# Nanobody edits against a bacterial DUF1844 domain-containing protein

Target sequence: MFSKAEETASEDKSEDKKASSEDKTKKSDKSRKSEPRLPEINFPTFIFSLHSSVLMQLGLIEDPVSGKNMKNLPAAKQTIDILGMLEEKTRGNLTNEEENMLKNILYDLRIMYVKEKGI

Starting nanobody: EVQLVESGGGLVQPGGSLRLSCAASGFSLRYYGMSWVRQAPGKGLEWIGTIFPVNYLEYNPSLKSLVTISRDNSKNTLYLQMNSLRAEDTATYYCAAFVYFLFDGGVLVKMYWGQGTTVTVSS

This is the structural model for those sequences.
Amino acid sequence: MFSKAEETASEDKSEDKKASSEDKTKKSDKSRKSEPRLPEINFPTFIFSLHSSVLMQLGLIEDPVSGKNMKNLPAAKQTIDILGMLEEKTRGNLTNEEENMLKNILYDLRIMYVKEKGI
Amino acid sequence: EVQLVESGGGLVQPGGSLRLSCAASGFSLRYYGMSWVRQAPGKGLEWIGTIFPVNYLEYNPSLKSLVTISRDNSKNTLYLQMNSLRAEDTATYYCAAFVYFLFDGGVLVKMYWGQGTTVTVSS
């Protein structure tokens, strides 16, 4: 069983090969399931989800519901602060790779926030 | 319009090396998770690996010693380096790009796929 978002992507691609084209759907998978299956979450994919949210709130990627780029700088700051809290609360409990990911994501997001805020 | 285009496939001898490219347009790939996936003839999809923002990498453990994923954000291009190729590495290779939101009623994934590039490993 795949447990990561890339594994969900693999299943979508396989179905495209069989059923010609089912692209553009946001559902993870609709065939062969009696109920929806959510992708498994681990620490890196959770951090990635928060990173994506900040990018959306900074207007750098599309809002997945509206399909538009929309800024919400107060929400972006709050999400960055949550990531900072996670860094502090997880100190000593992360693999080196996880620790570097979180550190570098925070660094990049803080710089992007300052640029978008205009200070 | 979002597009992913793979290239660099072809015929290669066993033991050889090959570098595949995936050129992205319509979005900045540095913000996205990017994966390589392959499909051997008559087989299902096999995940190769994923590079996340800030170059956090995850690989299929069975392929980790044979492949390297990288990207060049200035060229908006994802790469797959493959070494010590064997006949079983013959496949169509796809790249995919995704963003992943975990809020309000579960997970929302936005995903884009390329059309693939074919690699044949044969004497």

All structures and binding outcomes here are computed predictions, untested by experiment.

## CDR2

Does T50S, at a threonine touching target E6, hurt binding? No, predicted binding is essentially unchanged, and the start remains the running best. The binder shifts and S50 has no steady partner, which suggests the threonine's contact adds little.

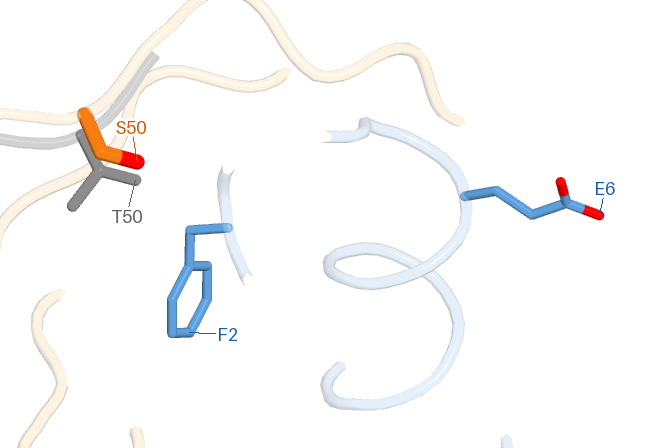
T50S near target F2 and E6, with the old side chain gray, the new one orange and target residues blue. Only one of the repeated predictions is pictured each time, with dashes for its possible hydrogen bonds; the discussion ignores those that don't recur across predictions.

Is Y56F, at a tyrosine lying against target P44, E97 and M101, harmful or helpful? Neither; it is predicted to be roughly neutral and is not kept. Phenylalanine meets the same partners, so the hydroxyl seems dispensable.

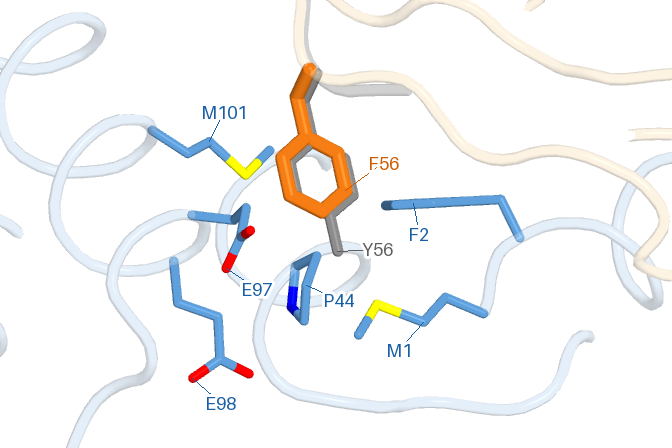
Y56F near target P44, E97 and M101.

## CDR3 and the surface around target F48

Binder Y100 touches target A5, P39, T45, F48 and S49, while binder M111 touches target A9. Before Y100P and M111E go on an order sheet, do they hurt binding? No, the pair is essentially neutral in the prediction and is left behind. P100 retains target T45, F48 and S49 and makes a backbone hydrogen bond to S52. E111 meets target F2 and forms a salt bridge with R37. These gains may offset losing the aromatic ring.

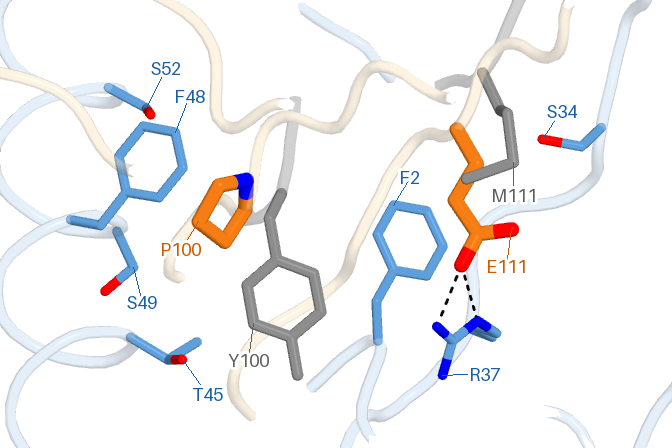
Y100P and M111E near target F2, R37, T45, F48, S49 and S52.

Do F52N and Y100F, which change two rings resting on target F48, hurt binding? Yes, predicted binding suffers, and both are dropped. N52 only grazes target M101, while F100 keeps target T45, F48 and S49. A small polar amide probably covers target F48 poorly, though neither edit is tested alone.

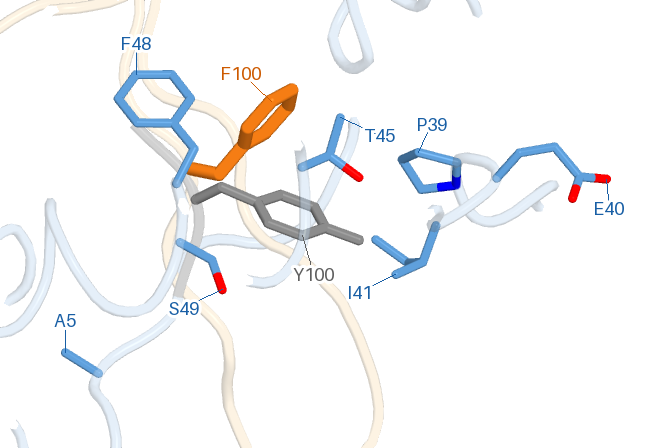
Y100F near target P39, T45, F48 and S49.

Is K110M, at a lysine with no steady target contact, harmful or helpful? Neither; the modelled complex fares about the same, and lysine stays. Methionine reaches target P64, apparently too modest a nonpolar contact to matter.

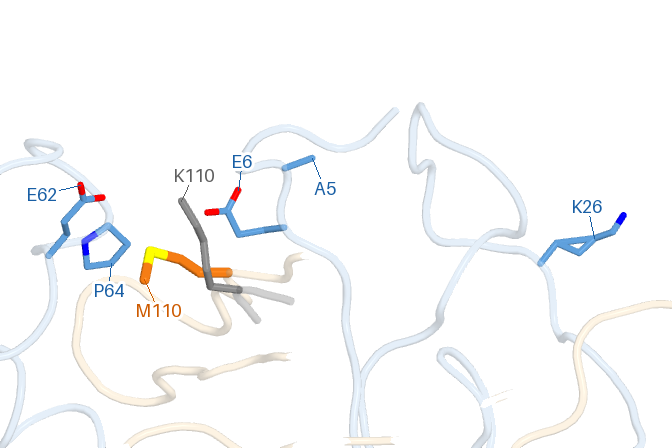
K110M near target E62 and P64.

Binder Y100 lies on the patch around target F48, and binder L102 on target F46 and S49. Would ordering Y100K with L102Y cost any binding? No, the predicted effect is essentially neutral, and neither is kept. K100 retains only target F48 from its patch but adds a backbone hydrogen bond to S52, while Y102 retains target F46. The bond may compensate for reduced packing.

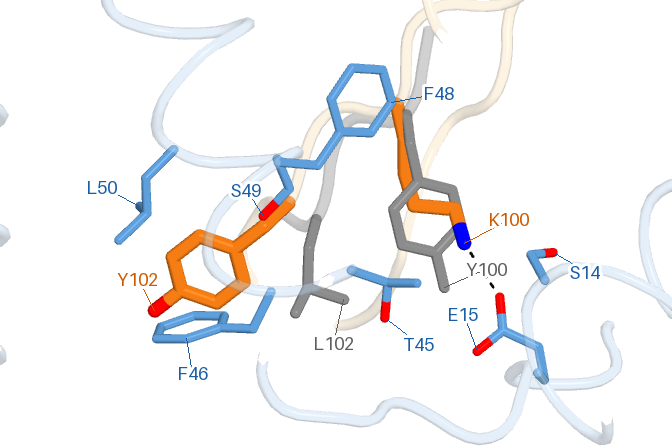
Y100K and L102Y near target F46, F48 and S49.

Does Y100R alone, replacing that same tyrosine, hurt binding? No, it is predicted to help, and this candidate becomes the running best. R100 rests on target F48 and hydrogen-bonds to target S49 and, through its backbone, S52. Arginine's long stem and polar tip plausibly suit a ring flanked by serines.

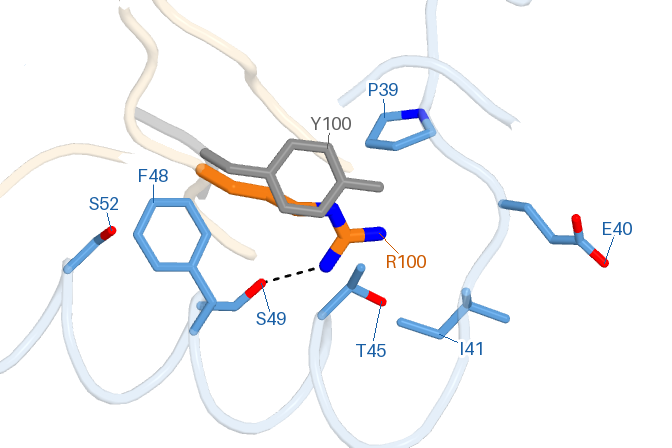
Y100R near target F48, S49 and S52.

Is F98S, which removes a ring touching target F48, harmful or helpful? Neither; predicted binding is about level, and F98 stays. Serine merely brushes target E6, while binder R100 trades target F48 and S49 for T45 and a salt bridge with E6. That rearrangement may cushion the loss.

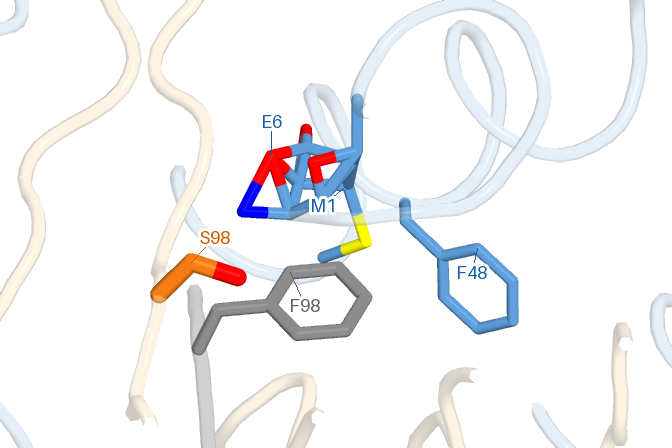
F98S near target E6 and F48.

## Along CDR3

Binder G106 has no steady target contact. Before G106V is ordered, does it hurt binding? Yes, predicted binding suffers, so glycine stays. Valine finds no steady partner either, and the contacts do not explain the result. Its branched side chain may restrict the loop's shape in this R100 background.

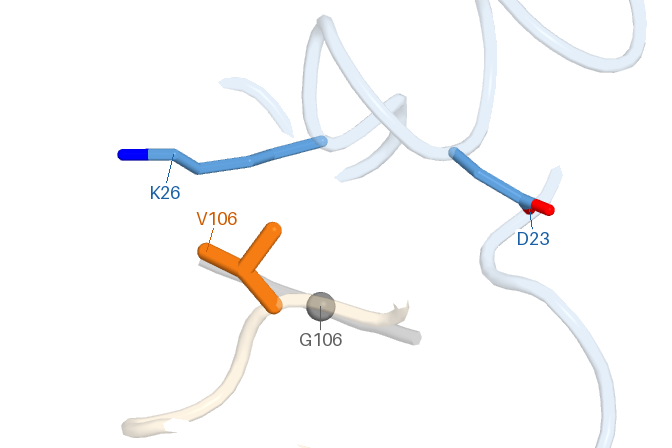
G106V near target D23 and K26.

Does M111D, at a methionine now touching target F2, hurt binding? No, computed binding is essentially unchanged, and the edit is set aside. Aspartate also touches target F2, with no salt bridge that might reward its charge.

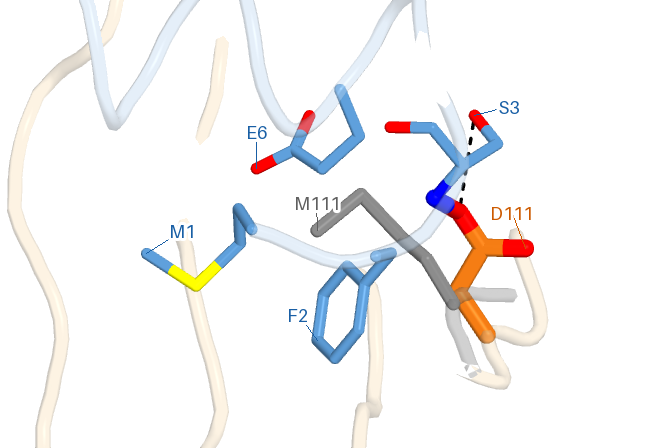
M111D near target F2, S3 and E6.

Binder R100 engages target F48, S49 and S52, while binder G106 lacks a partner. Is R100Y with G106V harmful or helpful? Helpful, the prediction says, and this candidate becomes the running best. Y100 covers target P39, T45, F48 and S49, keeping the backbone bond to S52, and V106 reaches target L38. This sequence differs from the start only by G106V, so valine is favored alongside Y100 but disfavored alongside R100. Tyrosine may seat the loop where valine can find a hydrophobic partner.

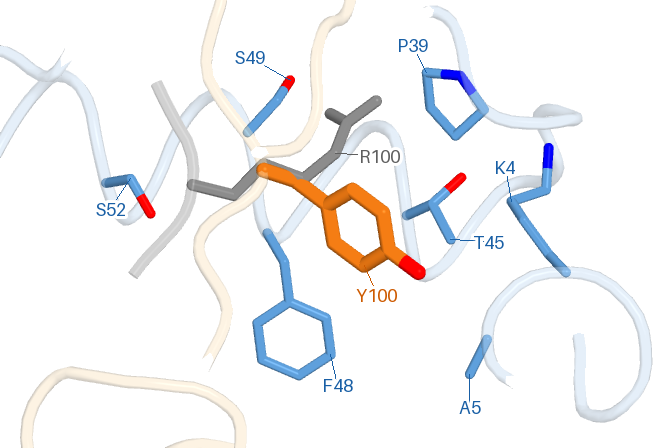
R100Y near target P39, T45, F48, S49 and S52.

Binder V99 only skims target S52, M56, I61 and P64, and binder M111 now touches target T8 and A9. Would an order for V99I with M111D mean weaker binding? No, predicted binding improves, and both join the running best. I99 settles against target S52, and D111 forms a salt bridge with target R37. Fuller packing and charge pairing could both contribute, but this candidate does not separate them.

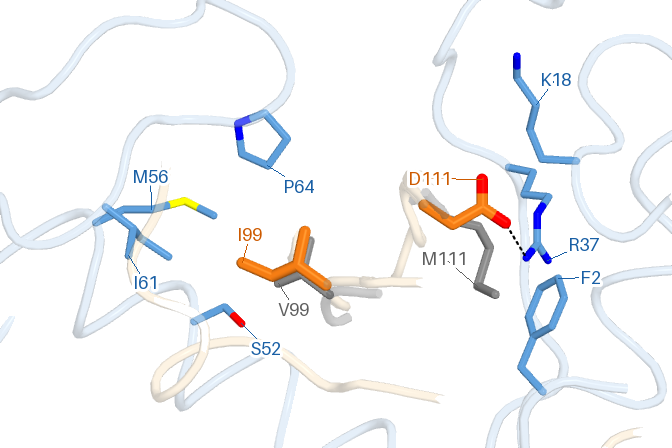
V99I and M111D near target R37, S52, M56, I61 and P64.

## Across the three CDRs

Binder F52 rests on target F48, and binder L108 on target P36 and L38. Do F52I and L108D hurt binding? Yes, they hurt predicted binding and are dropped. I52 touches target F2, P44, F48 and M101. D108 hydrogen-bonds to the backbone of target R37 but loses L38, while binder V109 loses its backbone pairing with target R37, and binder F101 and K110 leave target P36. A loosened hold on this target loop may be the cost, though either edit could be responsible.

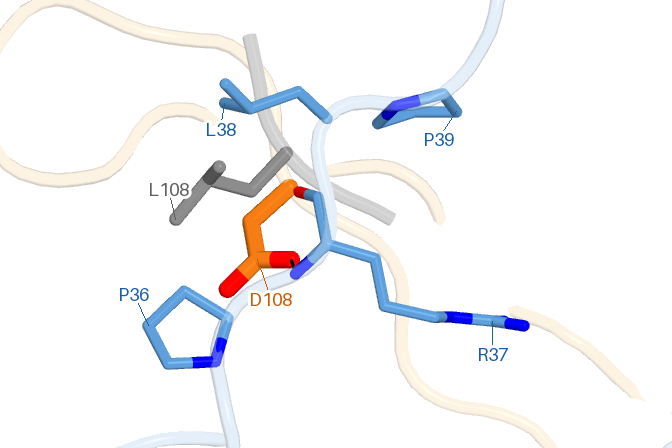
L108D near target P36, R37, L38 and P39.

Is Y56H, at a tyrosine now against target P44, F48, E97 and M101, harmful or helpful? Neither; the prediction is roughly neutral, and tyrosine stays. Histidine only grazes target E97 and M101. New contacts elsewhere, such as binder V54 with target D108, may compensate.

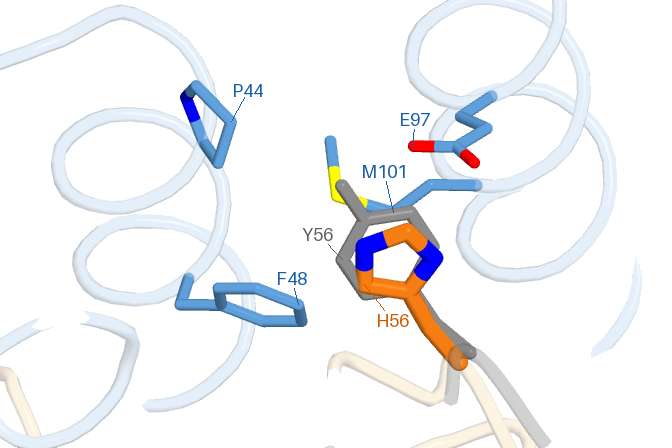
Y56H near target P44, F48, E97 and M101.

Binder Y31 touches target L55 and I61. Binder K110 lies against target S34 and P36 and hydrogen-bonds to the target backbone at S34 and P64. Before Y31F and K110I are ordered, do they hurt binding? No, they are predicted to be essentially neutral and are not kept. F31 adds target L60 and M112, while I110 touches target K33, P36 and P64. Extra packing and new backbone bonds elsewhere may balance the lysine's lost hydrogen bonds.

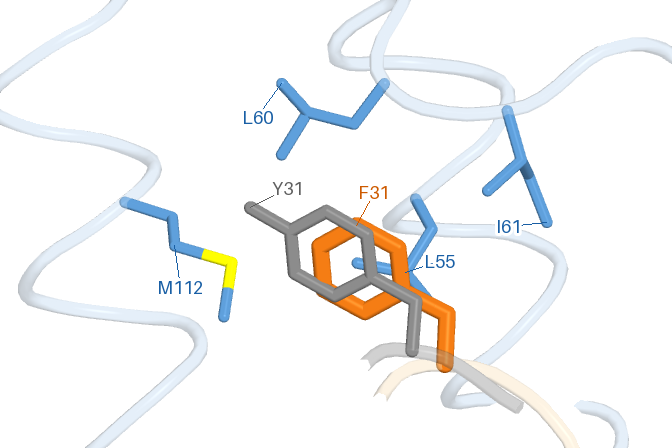
Y31F near target L55, L60, I61 and M112.

## The whole interface

The overall best carries V99I, G106V and M111D. It ranks far above the start, and its interface is predicted with confidence.

Final nanobody: EVQLVESGGGLVQPGGSLRLSCAASGFSLRYYGMSWVRQAPGKGLEWIGTIFPVNYLEYNPSLKSLVTISRDNSKNTLYLQMNSLRAEDTATYYCAAFIYFLFDGVVLVKDYWGQGTTVTVSS

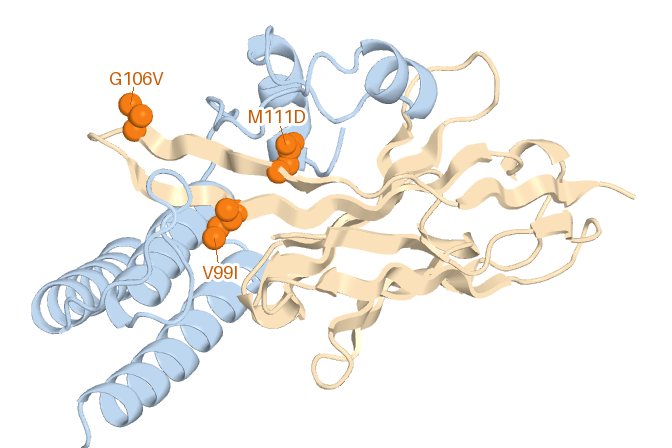
The final complex, with the target pale blue, the binder pale orange and the V99I, G106V and M111D side chains as orange spheres.

The predictions favor largely hydrophobic coverage of the target's helices. Binder F52, P53, Y56 and Y100 surround target F48, binder I99 meets target S52, and binder Y31 and F101 cover the patch spanning target L55 to V65. They also favor laying CDR3 along the target loop from P36 to P39, with nonpolar side chains at binder positions 106 to 109. There, target R37 pairs with the backbone of binder V109 and the negative charge of binder D111.

Binder positions 50, 56, 98 and 110 tolerate the edits tried, and extra contacts alone do not guarantee a better prediction. Because the binder shifts with every candidate, each edit is best judged in context. The predictions disfavor combining V106 with R100, F52N with Y100F, or F52I with L108D. The choices they support are an aromatic ring at binder position 52, leucine at 108, and tyrosine at 100 together with valine at 106.